Student: This site on an Acinetobacter spore coat protein U domain-containing protein offers an open strand edge, with charged and greasy side chains crowded beside it. How does a minibinder satisfy the backbone and that mixed surface at once?

The target is: MNIMMKTLLSAAALTAFTGVAHAGNQECDTGTGTSKCHDTIPIELVVAKKCVLRADDKITVDSKTGVGTGSFWVGANANYNLLVNTTYHGQTGATGTDESYLKGSGSNTTTIPTTVTTKRGTKSINLGVAALGEPMALTTMNQYSVTVKTKNAIGSVLADKYSDLYSIDVYF

The starting binder is: SNENADVKMVFINKDGKKYVTVYEEKDGKRTIKIYGEVKSRKQEDELFNLFMKYIRYGGTHEDLYRKVREVLAKQ

In silico complex, binder last:
Amino acid sequence: MNIMMKTLLSAAALTAFTGVAHAGNQECDTGTGTSKCHDTIPIELVVAKKCVLRADDKITVDSKTGVGTGSFWVGANANYNLLVNTTYHGQTGATGTDESYLKGSGSNTTTIPTTVTTKRGTKSINLGVAALGEPMALTTMNQYSVTVKTKNAIGSVLADKYSDLYSIDVYF
Amino acid sequence: SNENADVKMVFINKDGKKYVTVYEEKDGKRTIKIYGEVKSRKQEDELFNLFMKYIRYGGTHEDLYRKVREVLAKQ
Repeated sequence: MNIMMKTLLSAAALTAFTGVAHAGNQECDTGTGTSKCHDTIPIELVVAKKCVLRADDKITVDSKTGVGTGSFWVGANANYNLLVNTTYHGQTGATGTDESYLKGSGSNTTTIPTTVTTKRGTKSINLGVAALGEPMALTTMNQYSVTVKTKNAIGSVLADKYSDLYSIDVYF
Repeated sequence: SNENADVKMVFINKDGKKYVTVYEEKDGKRTIKIYGEVKSRKQEDELFNLFMKYIRYGGTHEDLYRKVREVLAKQ
């Protein structure tokens, strides 16, 4: 018996052949009656996954209210994963859920504790916790709202610029 | 370009300016195809709308990159 690699899966015809599974190849397996030779040609189309991310330029925290708001938008042709975070989330003084802080500039070590909340409609997305399987957005973008709120009234602090950075990672 | 790679467009705010990055991603590897300054809101809107059409209606990665480069070159 000649076991040349034009062979089918050994389960075809259930012969004593030492079968090697090989997609796209079949051999003639009958010598009597209705004999058939057949093979397969795979046909394939690949549609690559695509996404776009756009965000507001800046979130300004109002010094009187302690509140700032902003948005970002995601378009995608597949469900995606989303990780949002801040520079200071998880650091000393900001280890709780959605906690962060605004940090003074230069040698100013003053911090202003904040919460930073992210929502798509009613769904909350926590800092440092990947949101898996966010729904694709072909026609209407998924809009996420971001709210930064100081935890306490802004009392006596050095005059300065206090800042944080909100990061967004969209991936498949 | 790898036409089987995933494609991402991201607008980035840096040092008071806005930039656009278009990159391919395959097997956990990221390849930057385009990086350029976005000089106006009109240009940002054009790029965004161009990519949304590409998401909705498809097309080759190379055709997308050509069109993105054309938009960036106008401004």

Tutor: Every structure and every verdict on binding here is a prediction, and none is a measurement. The binder's first strand pairs with the target's backbone at Lys49, Cys51 and Leu53. Its helix lies across the target's Lys50, Val52 and Arg54 and reaches loop residues Leu138, Thr139 and Met141. Each variant is compared with the working design, the best so far.

Student: What does N13L do on the binder's first strand?

Tutor: It comes out level in the prediction, so Asn13 stays. Leucine still touches the target's Asp57 but loses asparagine's hydrogen bond to the backbone of Asp56, which suggests that this bond is dispensable.

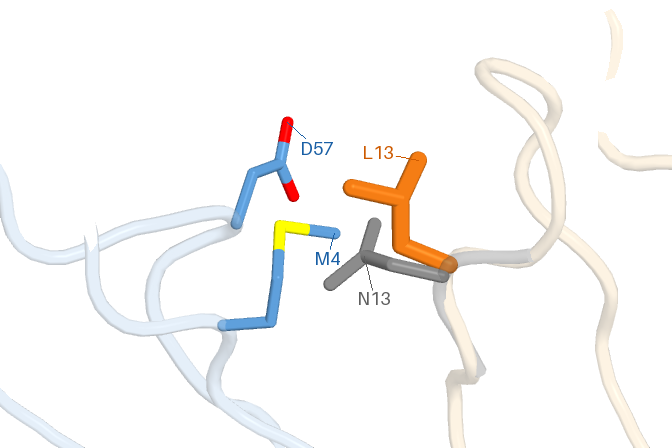
N13L near the target's Met4 and Asp57, with the old binder laid onto the new pose; close-ups show the old side chain in gray, the new in orange and target residues in blue. These views use one predicted model apiece and draw its polar contacts as dashes; the description keeps to bonds found in a majority of the models.

Student: What about E44F, in the helix?

Tutor: That falls far behind in the prediction and is dropped. The binder's Glu44 lies against the target's Arg54 and forms a salt bridge with it. With phenylalanine, the binder has no reliable placement, so there are no new contacts to read. Trading the arginine's charged partner for a bulky ring is a plausible cause.

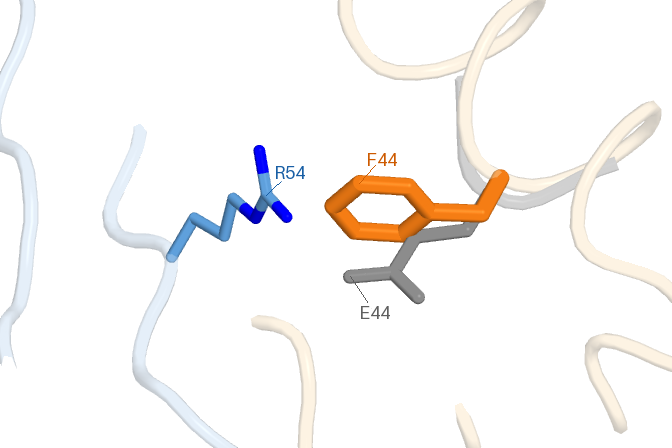
E44F beside the target's Arg54.

Student: And F48Q, one helical turn along?

Tutor: The prediction puts it far ahead, and it becomes the working design. Phenylalanine rested on the target's Val52, Arg54 and Met141. Glutamine gives up Val52, keeps the other contacts and adds a hydrogen bond to Arg54. Its amide probably suits this partly polar spot better than a ring does. Elsewhere, the binder's Lys18 gains a hydrogen bond to the target's Ala55 backbone, and its Ile55 shifts from the target's Lys50 and Cys51 toward Leu138.

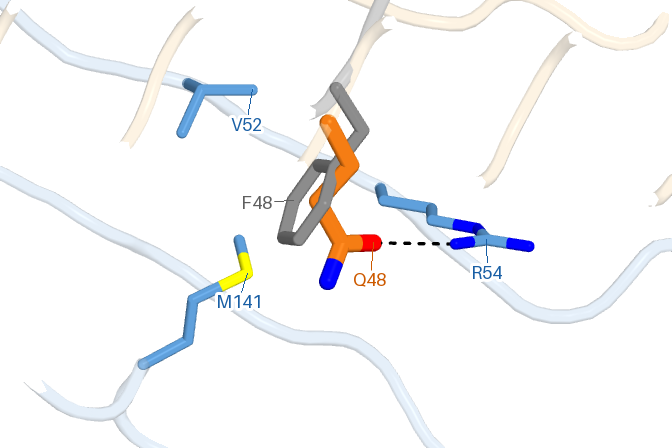
F48Q among the target's Val52, Arg54 and Met141.

Student: How does E3L+Q48D fare?

Tutor: It comes out far behind, so Gln48 is kept. The binder's loop residue Glu3 only grazed the target's Ala48, whereas Gln48 was hydrogen-bonded to Arg54. The variant's predicted position is too uncertain to interpret. Aspartate could attract arginine, but may be too short or too charged to lie against Met141. The two substitutions cannot be judged separately.

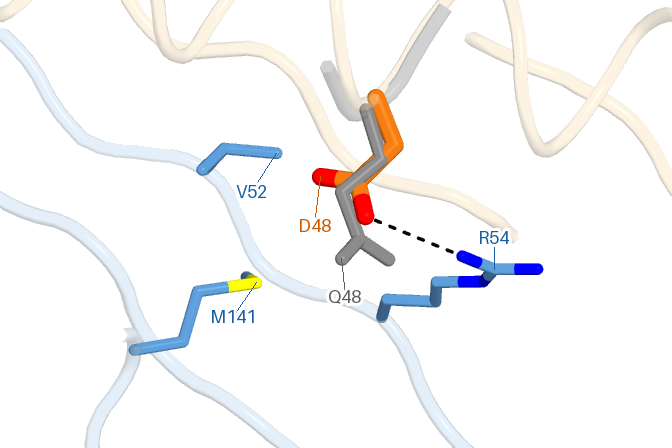
Q48D with the target's Val52, Arg54 and Met141.

Student: What happens with N4Y, in the binder's opening loop?

Tutor: The prediction is about even, and Asn4 remains. Both side chains rest on the target's Val46. The binder's Val10 also picks up the target's Leu53, but neither that nor the larger ring brings a clear benefit.

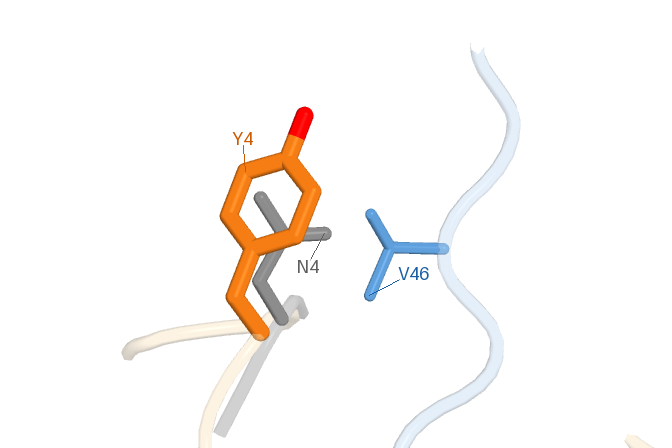
N4Y next to the target's Val46.

Student: And A5G, at the start of the strand?

Tutor: This one ends up behind and is not kept. Alanine just brushes the target's Ala48, and glycine brushes Ala48 and Lys49. Small gains and losses elsewhere do not explain the result. Glycine's flexibility may make the strand costlier to hold in its paired shape.

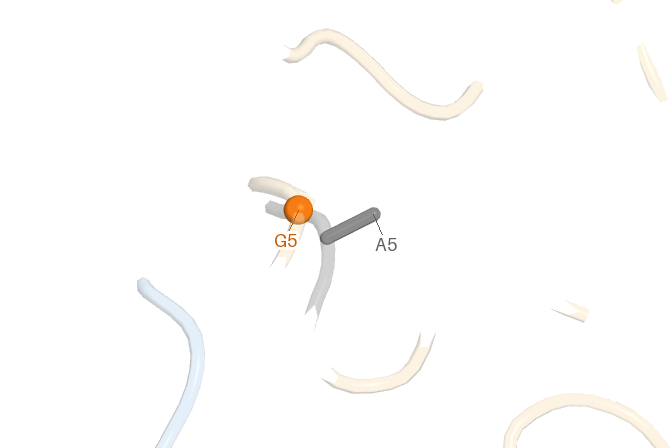
A5G, with no target residue close enough to be drawn.

Student: What does the helix pair R41K+Y54F give?

Tutor: It comes out ahead in the prediction, and both substitutions enter the working design. The binder's Lys41, like the arginine before it, puts a positive charge near the target's Arg54. Its Phe54 lies on the target's Lys50 as tyrosine did. The binder also gains packing from Val10 to the target's Leu53 and from Ile55 to Lys50. That closer fit may help, but neither substitution can claim the credit alone.

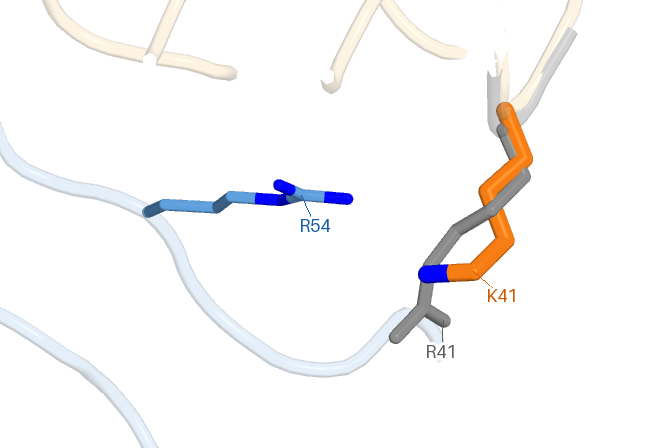
R41K near the target's Arg54.

Student: How about D6N, on the first strand?

Tutor: It finishes level, leaving Asp6 in place. Both residues lie against the target's Lys49 and hydrogen-bond to its backbone. A neutral amide can evidently do this job, so the negative charge seems unnecessary.

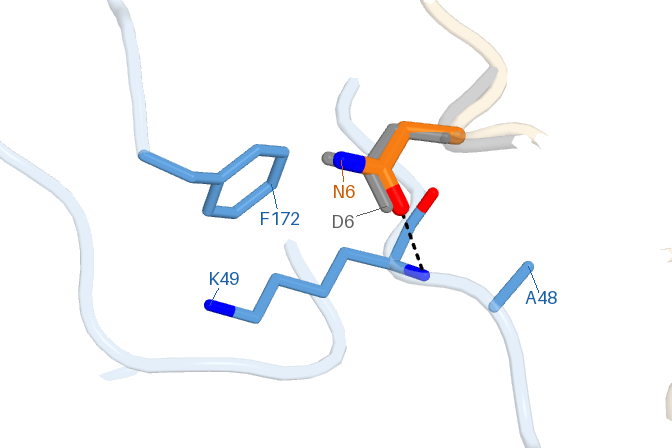
D6N with the target's Ala48, Lys49 and Phe172.

Student: What does M52W do in the helix?

Tutor: It lands far behind in the prediction, and Met52 is retained. Methionine fits against the target's Gly75 and Met141. Tryptophan touches those plus Leu138, Thr139 and Thr140, but the binder's Ile55 loses Gly75 and Leu138, and its Arg56 also stops packing on Leu138. The rigid ring probably crowds out its neighbours, so a broader footprint for one residue need not improve the interface.

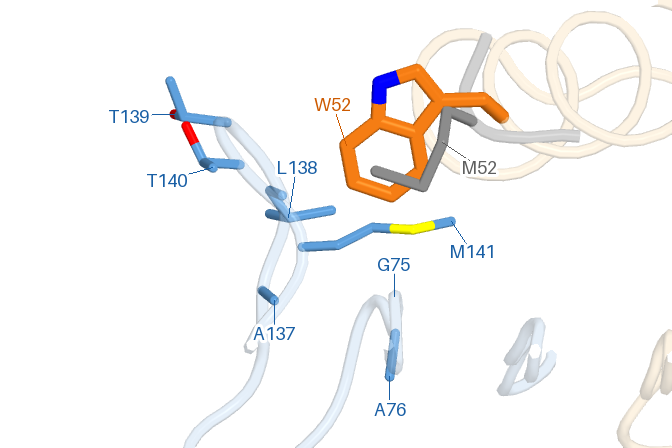
M52W between the target's Gly75 and its loop from Ala137 to Met141.

Student: And F51Q, right beside it?

Tutor: The prediction is essentially unchanged, so Phe51 stays. The ring covers the target's Lys50, Cys51 and Val52. Glutamine keeps Val52 and hydrogen-bonds to the Cys51 backbone, while the binder's Met52 and Ile55 also reach Val52. These gains may offset the lost ring.

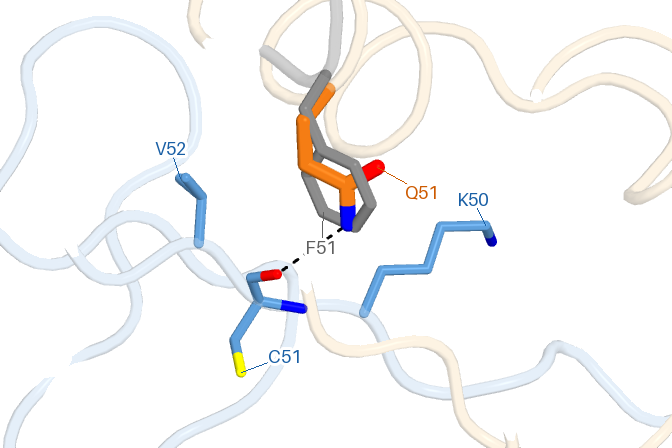
F51Q against the target's Lys50, Cys51 and Val52.

Student: Where does K41D+M52T come out?

Tutor: Far behind, and it is discarded. The binder's Asp41 removes the like charge near the target's Arg54 but finds no lasting partner. Thr52 only skims the target's Leu138, Thr139 and Met141, without methionine's packing on Gly75 and Met141. A short, branched side chain may leave that space underfilled, although the aspartate could contribute to the loss too.

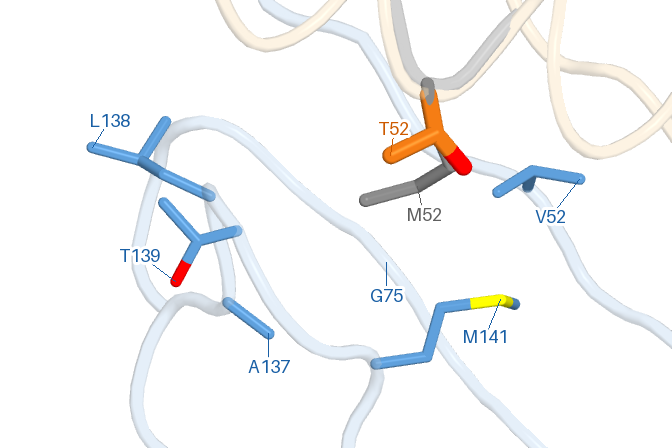
M52T near the target's Gly75, Leu138, Thr139 and Met141.

Student: What about D45Q+F54Y?

Tutor: The prediction places it behind, so neither is adopted. The binder's Asp45 had a salt bridge to the target's Arg54, while Gln45 holds no consistent contact, and the salt bridge from the binder's Glu44 goes as well. Tyr54 sits on the target's Lys50 just as phenylalanine did. Lost charge pairing is a reasonable suspect, but the tyrosine also undoes part of an earlier favorable pair.

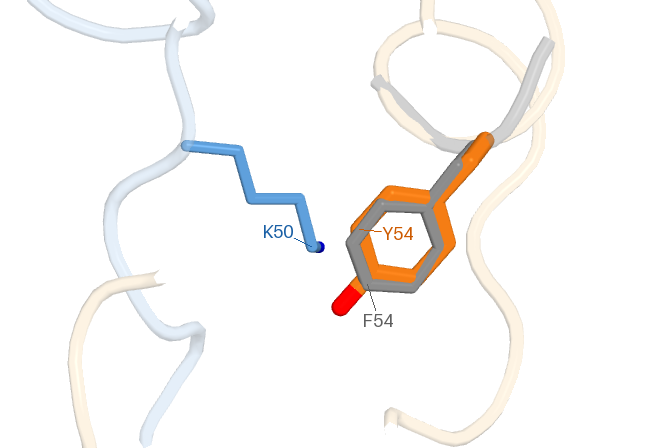
F54Y against the target's Lys50.

Student: And I55E+R56E, near the end of the helix?

Tutor: That comes out far behind in the prediction, and the working design stands. The binder's Ile55 nestled among the target's Lys50, Gly75, Ala76, Asn77 and Leu138, and its Arg56 leaned on Leu138. Neither glutamate keeps a stable contact. Carboxylates are costly to pull out of water, which probably makes them poor replacements for this packing, even with a lysine nearby.

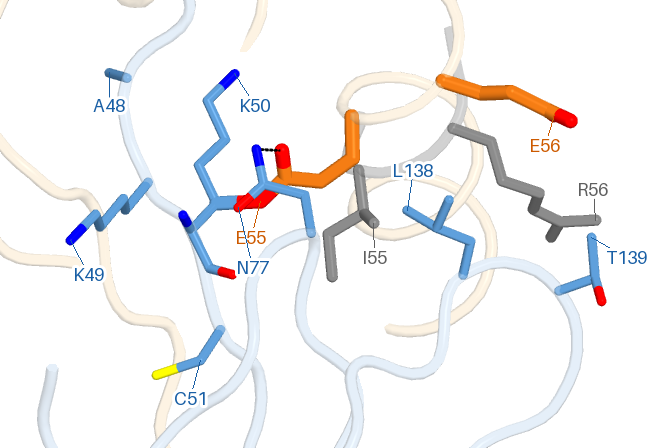
I55E+R56E with the target's Lys50, Asn77, Leu138 and Thr139.

Student: What does K8F do on the first strand?

Tutor: It moves ahead in the prediction and joins the working design. Lysine lay against the target's Cys51 and Phe172 and hydrogen-bonded to the Val170 backbone. Phenylalanine loses that bond but keeps the packing, while the binder's Met52 slips off the target's Gly75. A ring presumably suits the sulfur and aromatic surface of Cys51 and Phe172 better than a charged chain.

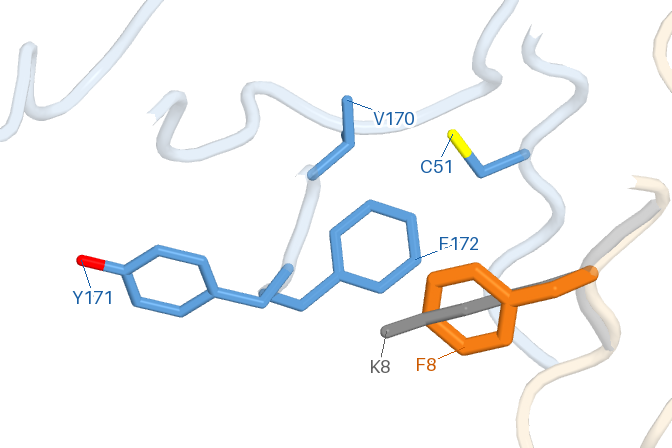
K8F beside the target's Cys51, Val170, Tyr171 and Phe172.

Student: How does F8Q+R56K compare?

Tutor: It trails far behind and is set aside. The binder's Gln8 keeps the target's Cys51 but loses Phe172. Lys56 hydrogen-bonds to the target's Thr139, replacing arginine's packing and backbone bond at Leu138. The binder's first residues also rearrange: Glu3 gains a salt bridge to the target's Lys49, while Asp6 lets go of it. Either substitution, or both, could be responsible.

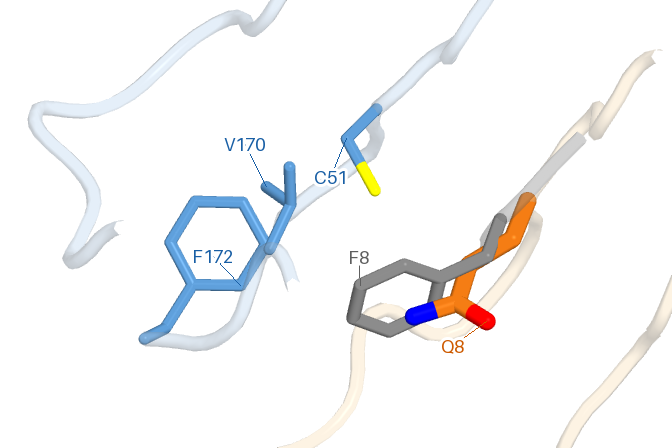
F8Q with the target's Cys51, Val170 and Phe172.

Student: What about D45E?

Tutor: The two designs come out level, so Asp45 is kept. Glutamate preserves the salt bridge to the target's Arg54, and the binder's Lys41 gains one to Asp57 without clear advantage. Either length of acid appears to serve.

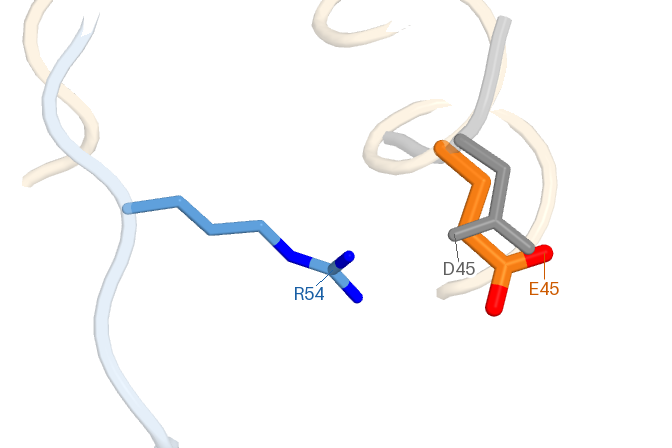
D45E beside the target's Arg54.

Student: And K33Y+Q48F?

Tutor: This pair comes out behind in the prediction and is not carried forward. Position 33, on the binder's third strand, makes no sustained target contact with either side chain. Phe48 regains the target's Val52 but loses the hydrogen bond to Arg54, and the binder's Ile55 leaves Gly75 and Leu138. That agrees with the earlier result for F48Q alone, though an effect of Tyr33 cannot be excluded.

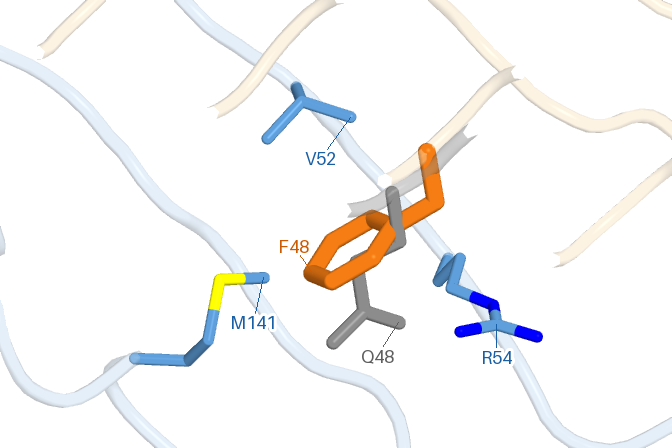
Q48F among the target's Val52, Arg54 and Met141.

Student: What does F11V do in the paired strand?

Tutor: It drops far behind in the prediction, so Phe11 stays. Valine preserves the backbone pairing with the target's Leu53 but loses the ring's contact with Arg54. The binder's Lys18 also loses its bond to the target's Ala55. Valine generally suits strands, so the likely problem is that it is too small to support the arginine.

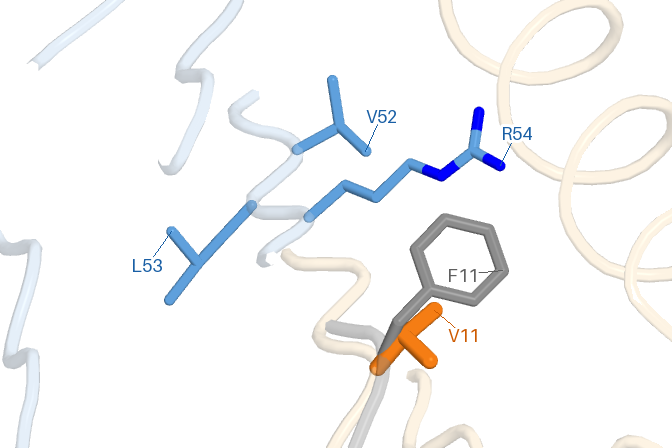
F11V near the target's Val52, Leu53 and Arg54.

Student: Which design is best overall, then?

Tutor: The one carrying K8F+R41K+F48Q+Y54F. It comes out far ahead of the start, and its interface is predicted with confidence.

Its sequence is: SNENADVFMVFINKDGKKYVTVYEEKDGKRTIKIYGEVKSKKQEDELQNLFMKFIRYGGTHEDLYRKVREVLAKQ

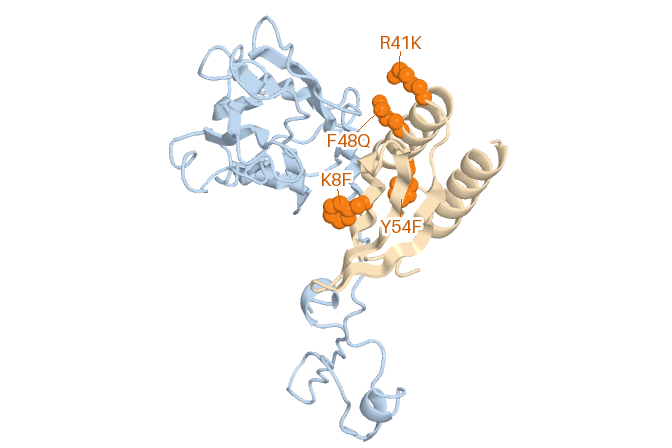
The whole final complex, with the target in pale blue, the binder in pale orange and side chains that differ from the start as orange spheres.

Student: So what does this target want from a binder?

Tutor: The predictions favor a strand paired through binder residues 7, 9 and 11, with phenylalanine at 8 against the target's Cys51 and Phe172. Around the target's Arg54, they favor the binder's Phe11 ring, a glutamate at 44, either acid at 45 and a neutral, hydrogen-bonding glutamine at 48.

Farther along the helix, they favor a flexible, medium-sized methionine at 52 against the target's Met141, with Ile55 and Arg56 reaching its Leu138, although the evidence for those last two comes from paired substitutions. Lys41 and Phe54 are supported only together. Binder positions 4, 6, 13 and 51 tolerate the alternatives tried.

The predictions disfavor glycine at 5, a small side chain at 11, a ring at 44 or 48, tryptophan at 52, and glutamates at both 55 and 56. Variants with aspartate at 48 or threonine at 52 also fare poorly, though each carries a second substitution that may share the blame.